Scientist: The target is a bacterial multi-ubiquitin domain-containing protein.

Target sequence: MPDATHYPSPSEAPAGQDENPTVRHTVEIRVNKKPVDIKGPRVTGLEIKQAAIAQGVQIELDFVLSEELPSGESKVIGDADVVTVTKHSTFTAVADDDNS

Starting minibinder: SLKLKLSPGVNPDQVEEVVGYVVNFDDAENPRELARDFMNLSKKYGISDRDIIIGLILFAIEKGLPVEEQLSKLKKVMALVKEIEAEEAAAAQ

Predicted starting complex, target first:
Amino acid sequence: MPDATHYPSPSEAPAGQDENPTVRHTVEIRVNKKPVDIKGPRVTGLEIKQAAIAQGVQIELDFVLSEELPSGESKVIGDADVVTVTKHSTFTAVADDDNS
Amino acid sequence: SLKLKLSPGVNPDQVEEVVGYVVNFDDAENPRELARDFMNLSKKYGISDRDIIIGLILFAIEKGLPVEEQLSKLKKVMALVKEIEAEEAAAAQ
Repeated sequence: MPDATHYPSPSEAPAGQDENPTVRHTVEIRVNKKPVDIKGPRVTGLEIKQAAIAQGVQIELDFVLSEELPSGESKVIGDADVVTVTKHSTFTAVADDDNS
Repeated sequence: SLKLKLSPGVNPDQVEEVVGYVVNFDDAENPRELARDFMNLSKKYGISDRDIIIGLILFAIEKGLPVEEQLSKLKKVMALVKEIEAEEAAAAQ
């Protein structure tokens, strides 16, 4: 008698559950003391600089972005780093070592 | 001094991502969808209610936010999550 074989169940790997439009809300942050509206709460350093430029802050995309914390600590935010922002979040963006 | 610690094995960056929806709740244009995002991420990361509370307190201290206000926001978000879960359970019947 032949041996019974298992019936493999098909794997449920639902394709793509990305890209439902998620509701994002506008958070007003500060970049170089100027108000900047950004769609948060989670944003990258690049997104912060892009939003600041679009809203008239005089910086370049290659400037170094830092978050200024209430402790007085300054935390560098890389372009790909994700940061959680609130309406109290304050950033500075300054030219790297050389602004030639 | 008080030591608040997340459970072993819990990723603090994932907790911070989840609590970001809580701290921005009062300014949300669509609070229900914000609560849904919170709910889905919490389930995805498997973060307990205890670790959400701890993470929210730690985040509030780091960012200089009033802790009691953030906990009040968490209660509001969780109330919406319960409504969403009840609706989804009913729809699955």

Colleague: Every structure and outcome here is a computed prediction, with no assay behind it.

Scientist: The first mutant is E16S+E29D+E62K. Binder E16 hydrogen-bonds to and rests against target T84, while E29 and E62 only graze the target. Predicted gain, loss or no change?

Colleague: Loss, with no reliable pose. Serine may be too short to reach T84, though the charge reversal at 62 could also matter.

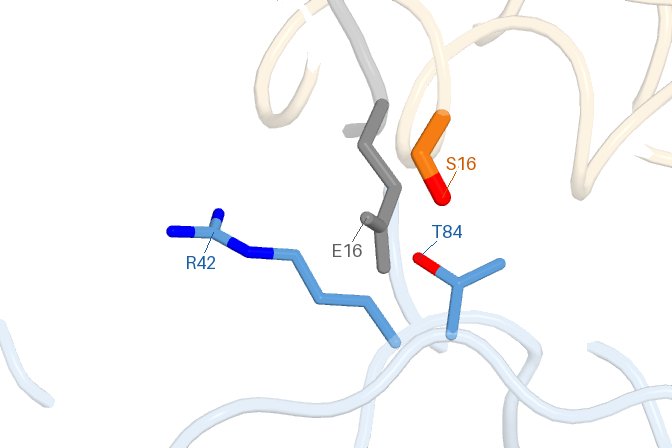
E16S near target R42 and T84, with the old side chain gray, the new one orange and target residues blue. The close-ups each come from a single predicted structure, whose polar contacts are dashed; the description keeps to bonds found in a majority of the models.

Scientist: In E17A+E29P+E62S, the main contact at stake is binder E17 against target R42. Is predicted affinity better than the incumbent's?

Colleague: No, poorer, and the pose is uncertain. Alanine removes an acidic side chain beside arginine, while proline restricts a binder loop. Either could hurt.

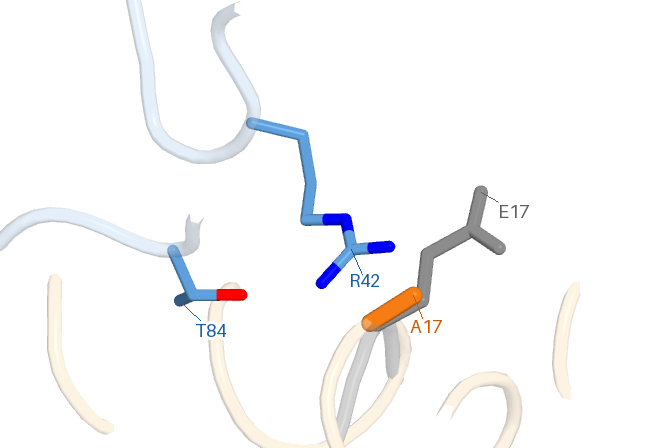
E17A near target R42 and T84, overlaid on the earlier pose.

Scientist: Evaluate E16W+K63E+L65Y. Besides E16 on target T84, it replaces binder K63, salt-bridged to target E67, and L65, which lies against target H88.

Colleague: Predicted affinity falls sharply, leaving no dependable pose. Glutamate at 63 would face a like charge, and the aromatics may crowd their sites.

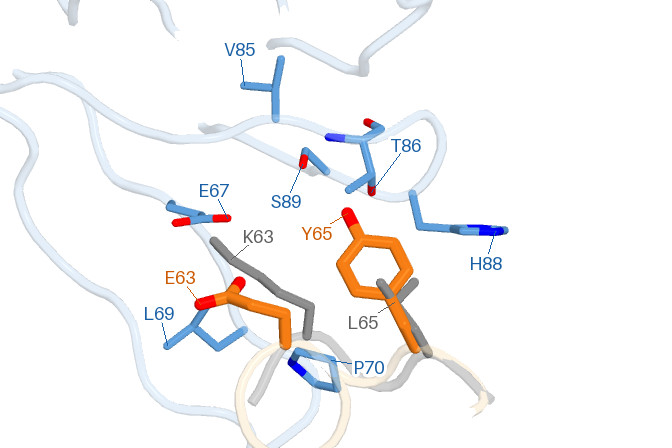
K63E+L65Y near target E67, T86 and H88, overlaid on the earlier pose.

Scientist: E62M+K63F+L65R also replaces K63 and L65, plus the glutamate skimming target L69 and K75. Gain, loss or no change?

Colleague: A large predicted loss, with placement unresolved. Phenylalanine cannot pair with E67, and arginine puts a charge where leucine offers nonpolar contact, but their effects are inseparable.

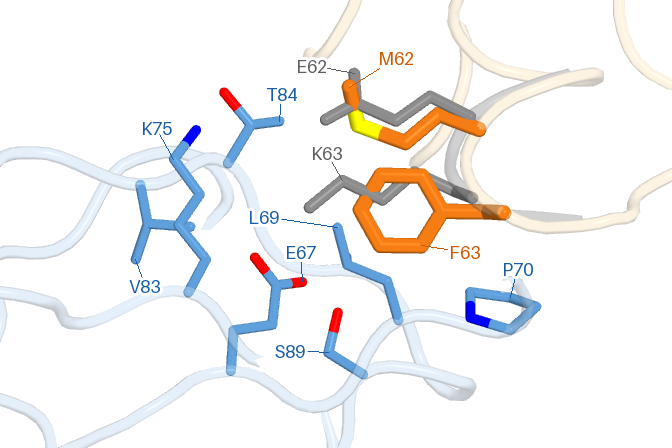
K63F+E62M near target E67, L69 and K75, overlaid on the earlier pose.

Scientist: For L34S+F59G, binder L34 brushes target H25, and F59, in helix 3, sits against target T84. Does modelled affinity improve?

Colleague: No, it is far poorer, and no pose is trustworthy. Both mutations strip away hydrophobic surface, and glycine may also loosen the helix.

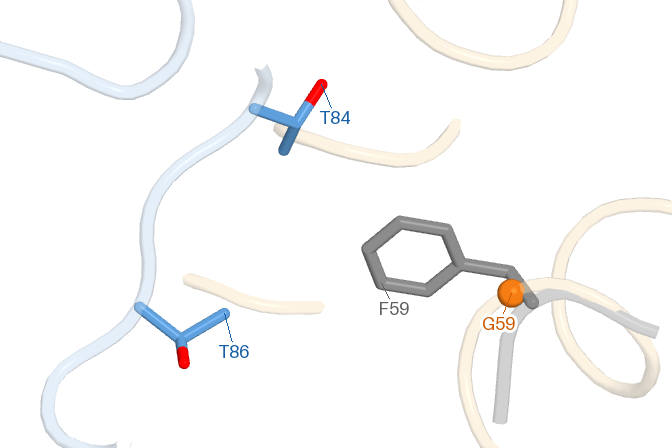
F59G near target T84 and T86.

Scientist: What is the effect of D13E+A28E? Binder D13 forms a salt bridge with target R42, and A28 just reaches target H25.

Colleague: Nothing discernible in predicted affinity, so the incumbent stays. E13 only grazes R42, and E28 finds no lasting partner. Elsewhere, binder N24 gains contact with target V27 and the K87 backbone, and binder D26 pairs with K87, perhaps offsetting the lost bridge.

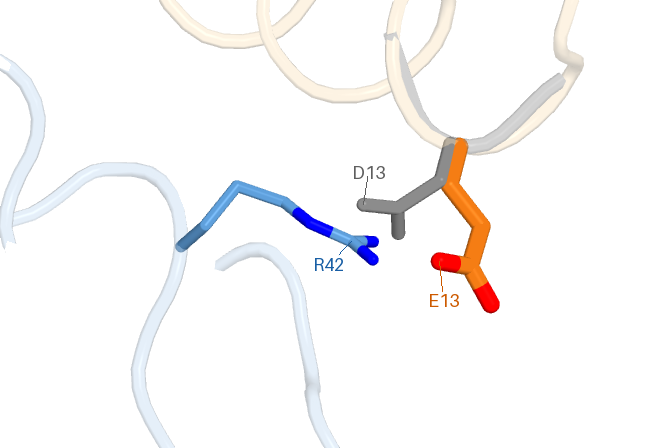
D13E near target R42, with the old binder overlaid on the new pose.

Scientist: Next is V23S+K63H+G64F. Binder V23 leans on target T86, K63 pairs with target E67, and G64 skims target P70. Gain, loss or no change?

Colleague: A predicted loss, without a credible pose. Serine offers less packing surface, histidine is mostly uncharged, and phenylalanine may strain the glycine's loop. None can be singled out.

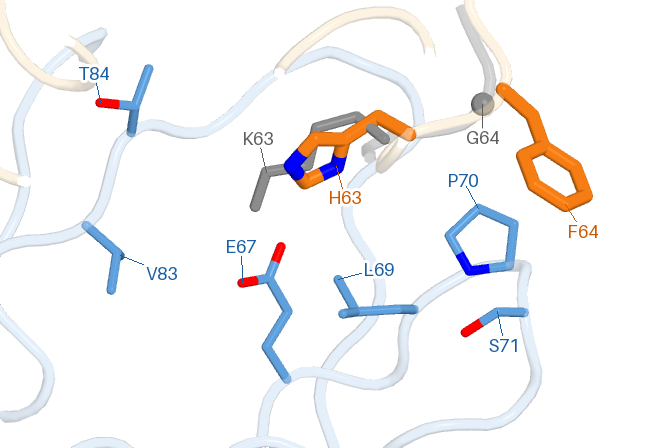
K63H+G64F near target E67, L69 and P70.

Scientist: N30Q+E33Q+F59Y changes binder N30 and E33, which lack stable target contacts, and F59 on target T84. Better predicted affinity?

Colleague: No, much poorer, with an unreliable pose. Tyrosine's hydroxyl may fit badly in a snug site, although the glutamines could affect the binder's fold.

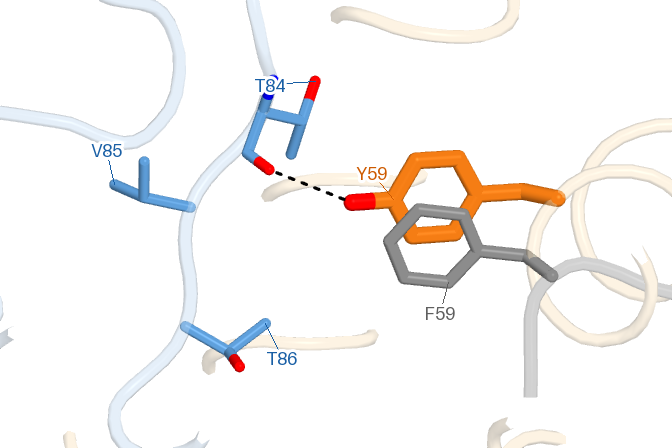
F59Y near target T84, V85 and T86.

Scientist: Evaluate G20N+G64T. Binder G20, in helix 1, lightly touches target P41 and T84, and G64 lies by target P70.

Colleague: Computed affinity drops steeply, and no convincing pose emerges. Glycine may be what allows close approach at 20 or the turn at 64.

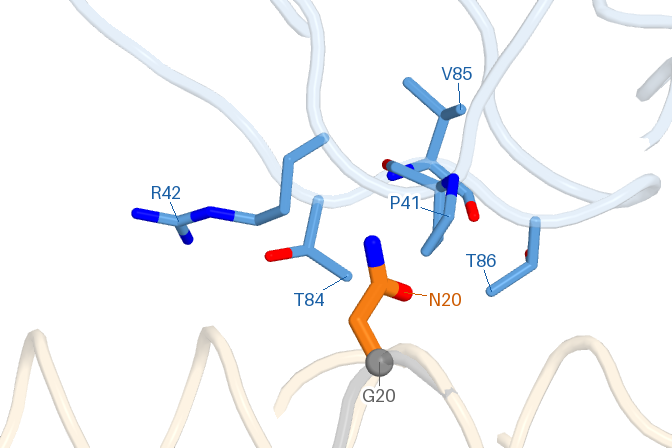
G20N near target P41, T84 and V85, overlaid on the earlier pose.

Scientist: In E17W+N24V+L34E, binder E17 contacts target R42, N24 hydrogen-bonds to the target V85 backbone, and L34 borders target H25. Gain, loss or no change?

Colleague: A predicted loss, with no settled pose. Valine cannot keep that hydrogen bond, but bulk at 17 or charge at 34 could equally be responsible.

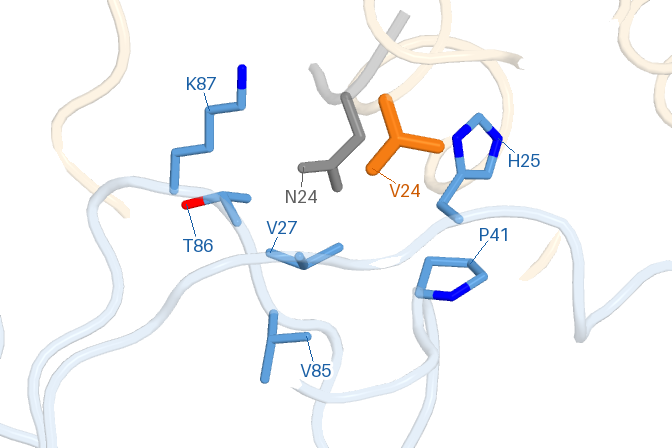
N24V near target H25, V27 and V85.

Scientist: N24T+D37Q+F59T alters that same asparagine, binder D37 at the fringe of target T22 and V23, and F59 on target T84. Is modelled affinity better?

Colleague: No, poorer, and placement is doubtful. Every F59 replacement so far accompanies a loss, suggesting the phenyl ring matters, though it never changes alone.

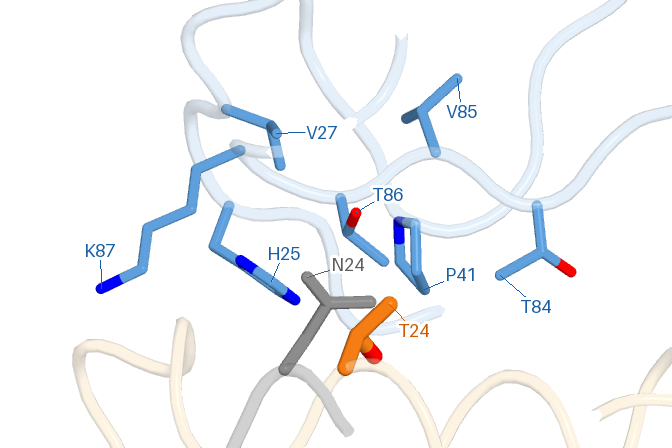
N24T near target V27, P41 and V85.

Scientist: What does K63H+M78Q do? Binder K63 bridges to target E67, while M78, in helix 4, has no consistent target contact.

Colleague: Predicted affinity increases, making this the incumbent. H63 merely brushes target E67, L69 and P70, Q78 stays off the interface, and binder E29 gains a hydrogen bond to target T26. The contacts hardly explain the gain, and M78Q may act indirectly.

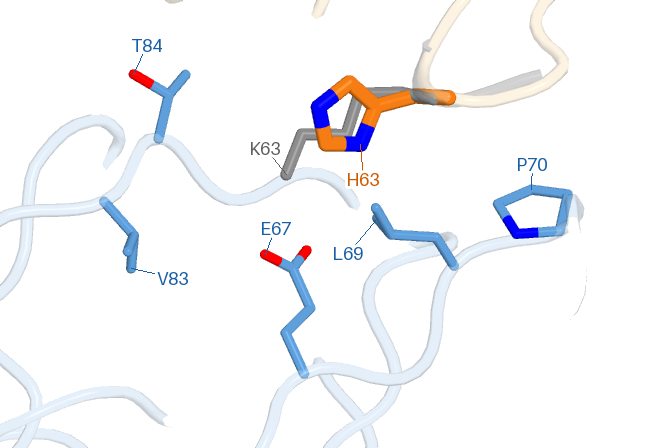
K63H near target E67, L69 and P70.

Scientist: Now Y21F+D37N. In this incumbent, binder Y21 lies against target H25 and P41, while D37 touches target V23 and hydrogen-bonds to H25. Gain, loss or no change?

Colleague: A large predicted loss, and the pose becomes uncertain. The shapes change little, so the hydroxyl, the negative charge or both probably matter near H25.

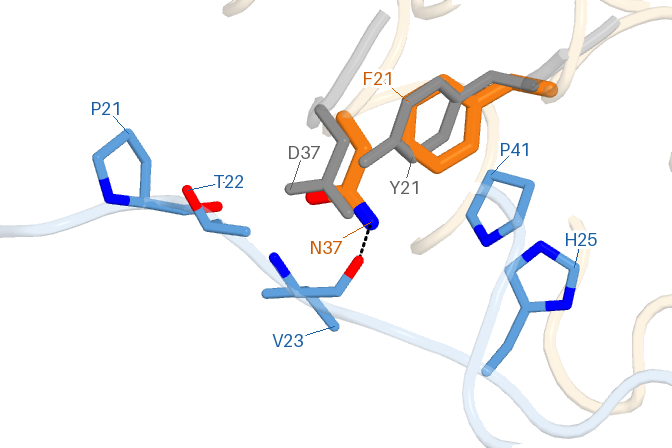
Y21F+D37N near target V23, H25 and P41.

Scientist: With N24I+E33D+L34V, binder N24 bonds to the target V85 backbone, E33 grazes target V23 and H25, and L34 rests on H25. Does predicted affinity beat the incumbent's?

Colleague: Yes, and all three carry forward. I24 nestles against target H25, V27 and P41, V34 still meets H25, and D33 skims it. Binder E29 loses its bond to target T26. Hydrophobic packing at 24 plausibly outweighs the lost hydrogen bonds. The earlier valine there is smaller and comes with different companions.

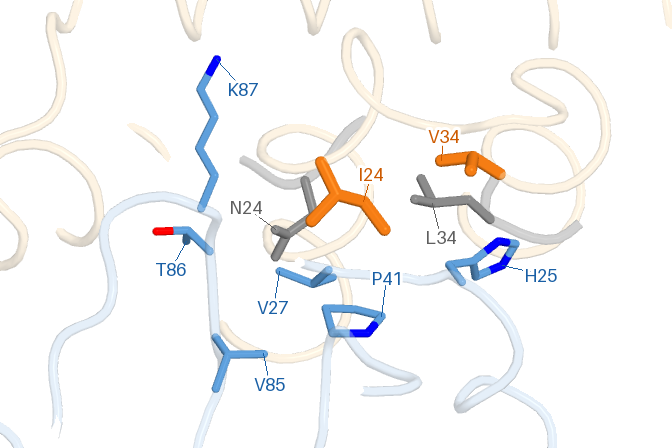
N24I+L34V near target H25, V27 and P41.

Scientist: Evaluate E17W+Y21Q+D27Q. Binder E17 contacts target R42, Y21 covers target H25 and P41, and D27 forms a salt bridge with target K87.

Colleague: Predicted affinity decreases. W17 spreads over target V23, R24, P41 and R42. Q21 hydrogen-bonds to target H25 and the V23 backbone, and Q27 to the K87 backbone. Binder D26 pairs with K87, and E16 shifts its packing from target T84 to R42. These contacts apparently cannot replace the tyrosine ring, the acids or the T84 packing.

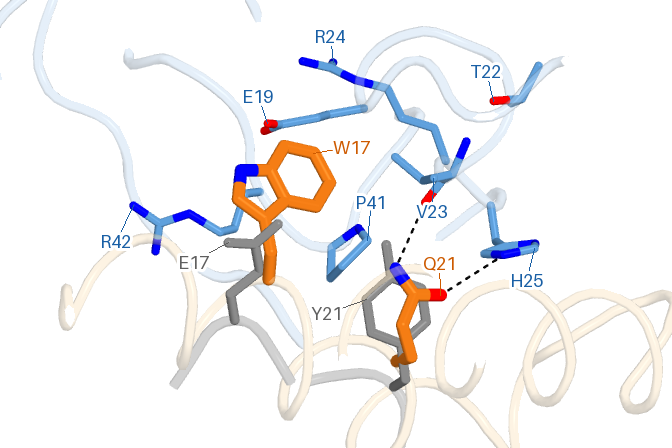
E17W+Y21Q near target V23, H25, P41 and R42.

Scientist: In V23T+H63K+K73A, binder V23 sits on target T86, H63 brushes target E67, L69 and P70, and K73 has no stable target partner. Gain, loss or no change?

Colleague: A large predicted gain, giving a new incumbent. The restored K63 bridges to E67, hydrogen-bonds to the target T84 backbone and lies along T86. T23 lightly touches target V85 and T86, and A73 stays clear. Binder L65 gains T86, while D27 packs less against target K87. Lysine's reach and charge are a likely contributor, though not isolated.

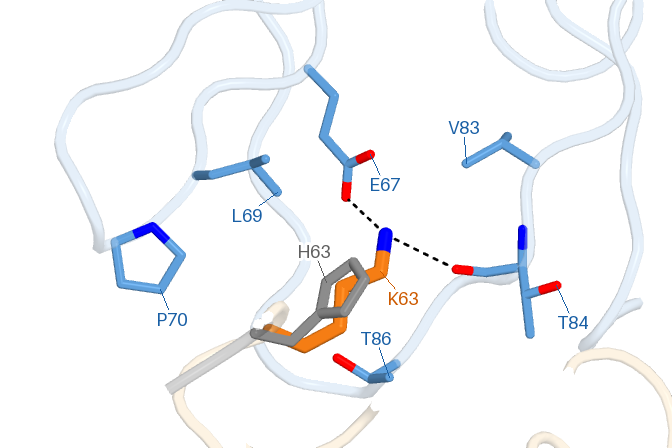
H63K near target E67, T84 and T86.

Scientist: Which design is best overall?

Colleague: That last mutant, with a confident interface and far better predicted binding than the start. It carries V23T+N24I+E33D+L34V+K73A+M78Q.

Final sequence: SLKLKLSPGVNPDQVEEVVGYVTIFDDAENPRDVARDFMNLSKKYGISDRDIIIGLILFAIEKGLPVEEQLSALKKVQALVKEIEAEEAAAAQ

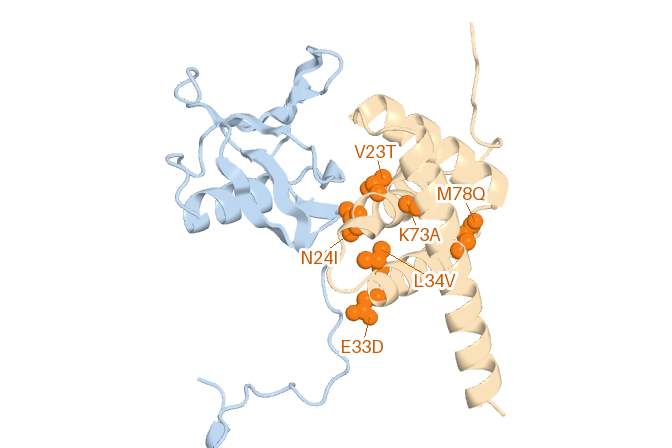
The final complex, with the target pale blue, the binder pale orange and side chains that differ from the start as orange spheres.

Scientist: What does this target want from a binder?

Colleague: The predictions favor nonpolar packing flanked by complementary charges. Binder Y21, I24 and V34 cover the target's H25, V27 and P41 patch, with D37 hydrogen-bonding to H25. Binder F59 and L65 lie along target T84, T86 and H88. Acids at binder 13, 16 and 17 face target R42, with E16 also bonding to T84. Binder D27 and E62 pair with target K87 and K75, and lysine at 63 meets target E67.

They disfavor replacing binder F59, Y21 or the glycines at 20 and 64, putting tryptophan at 16 or 17, making 34 polar, or placing an acid opposite target E67. Because the mutations come in groups, each preference remains an inference.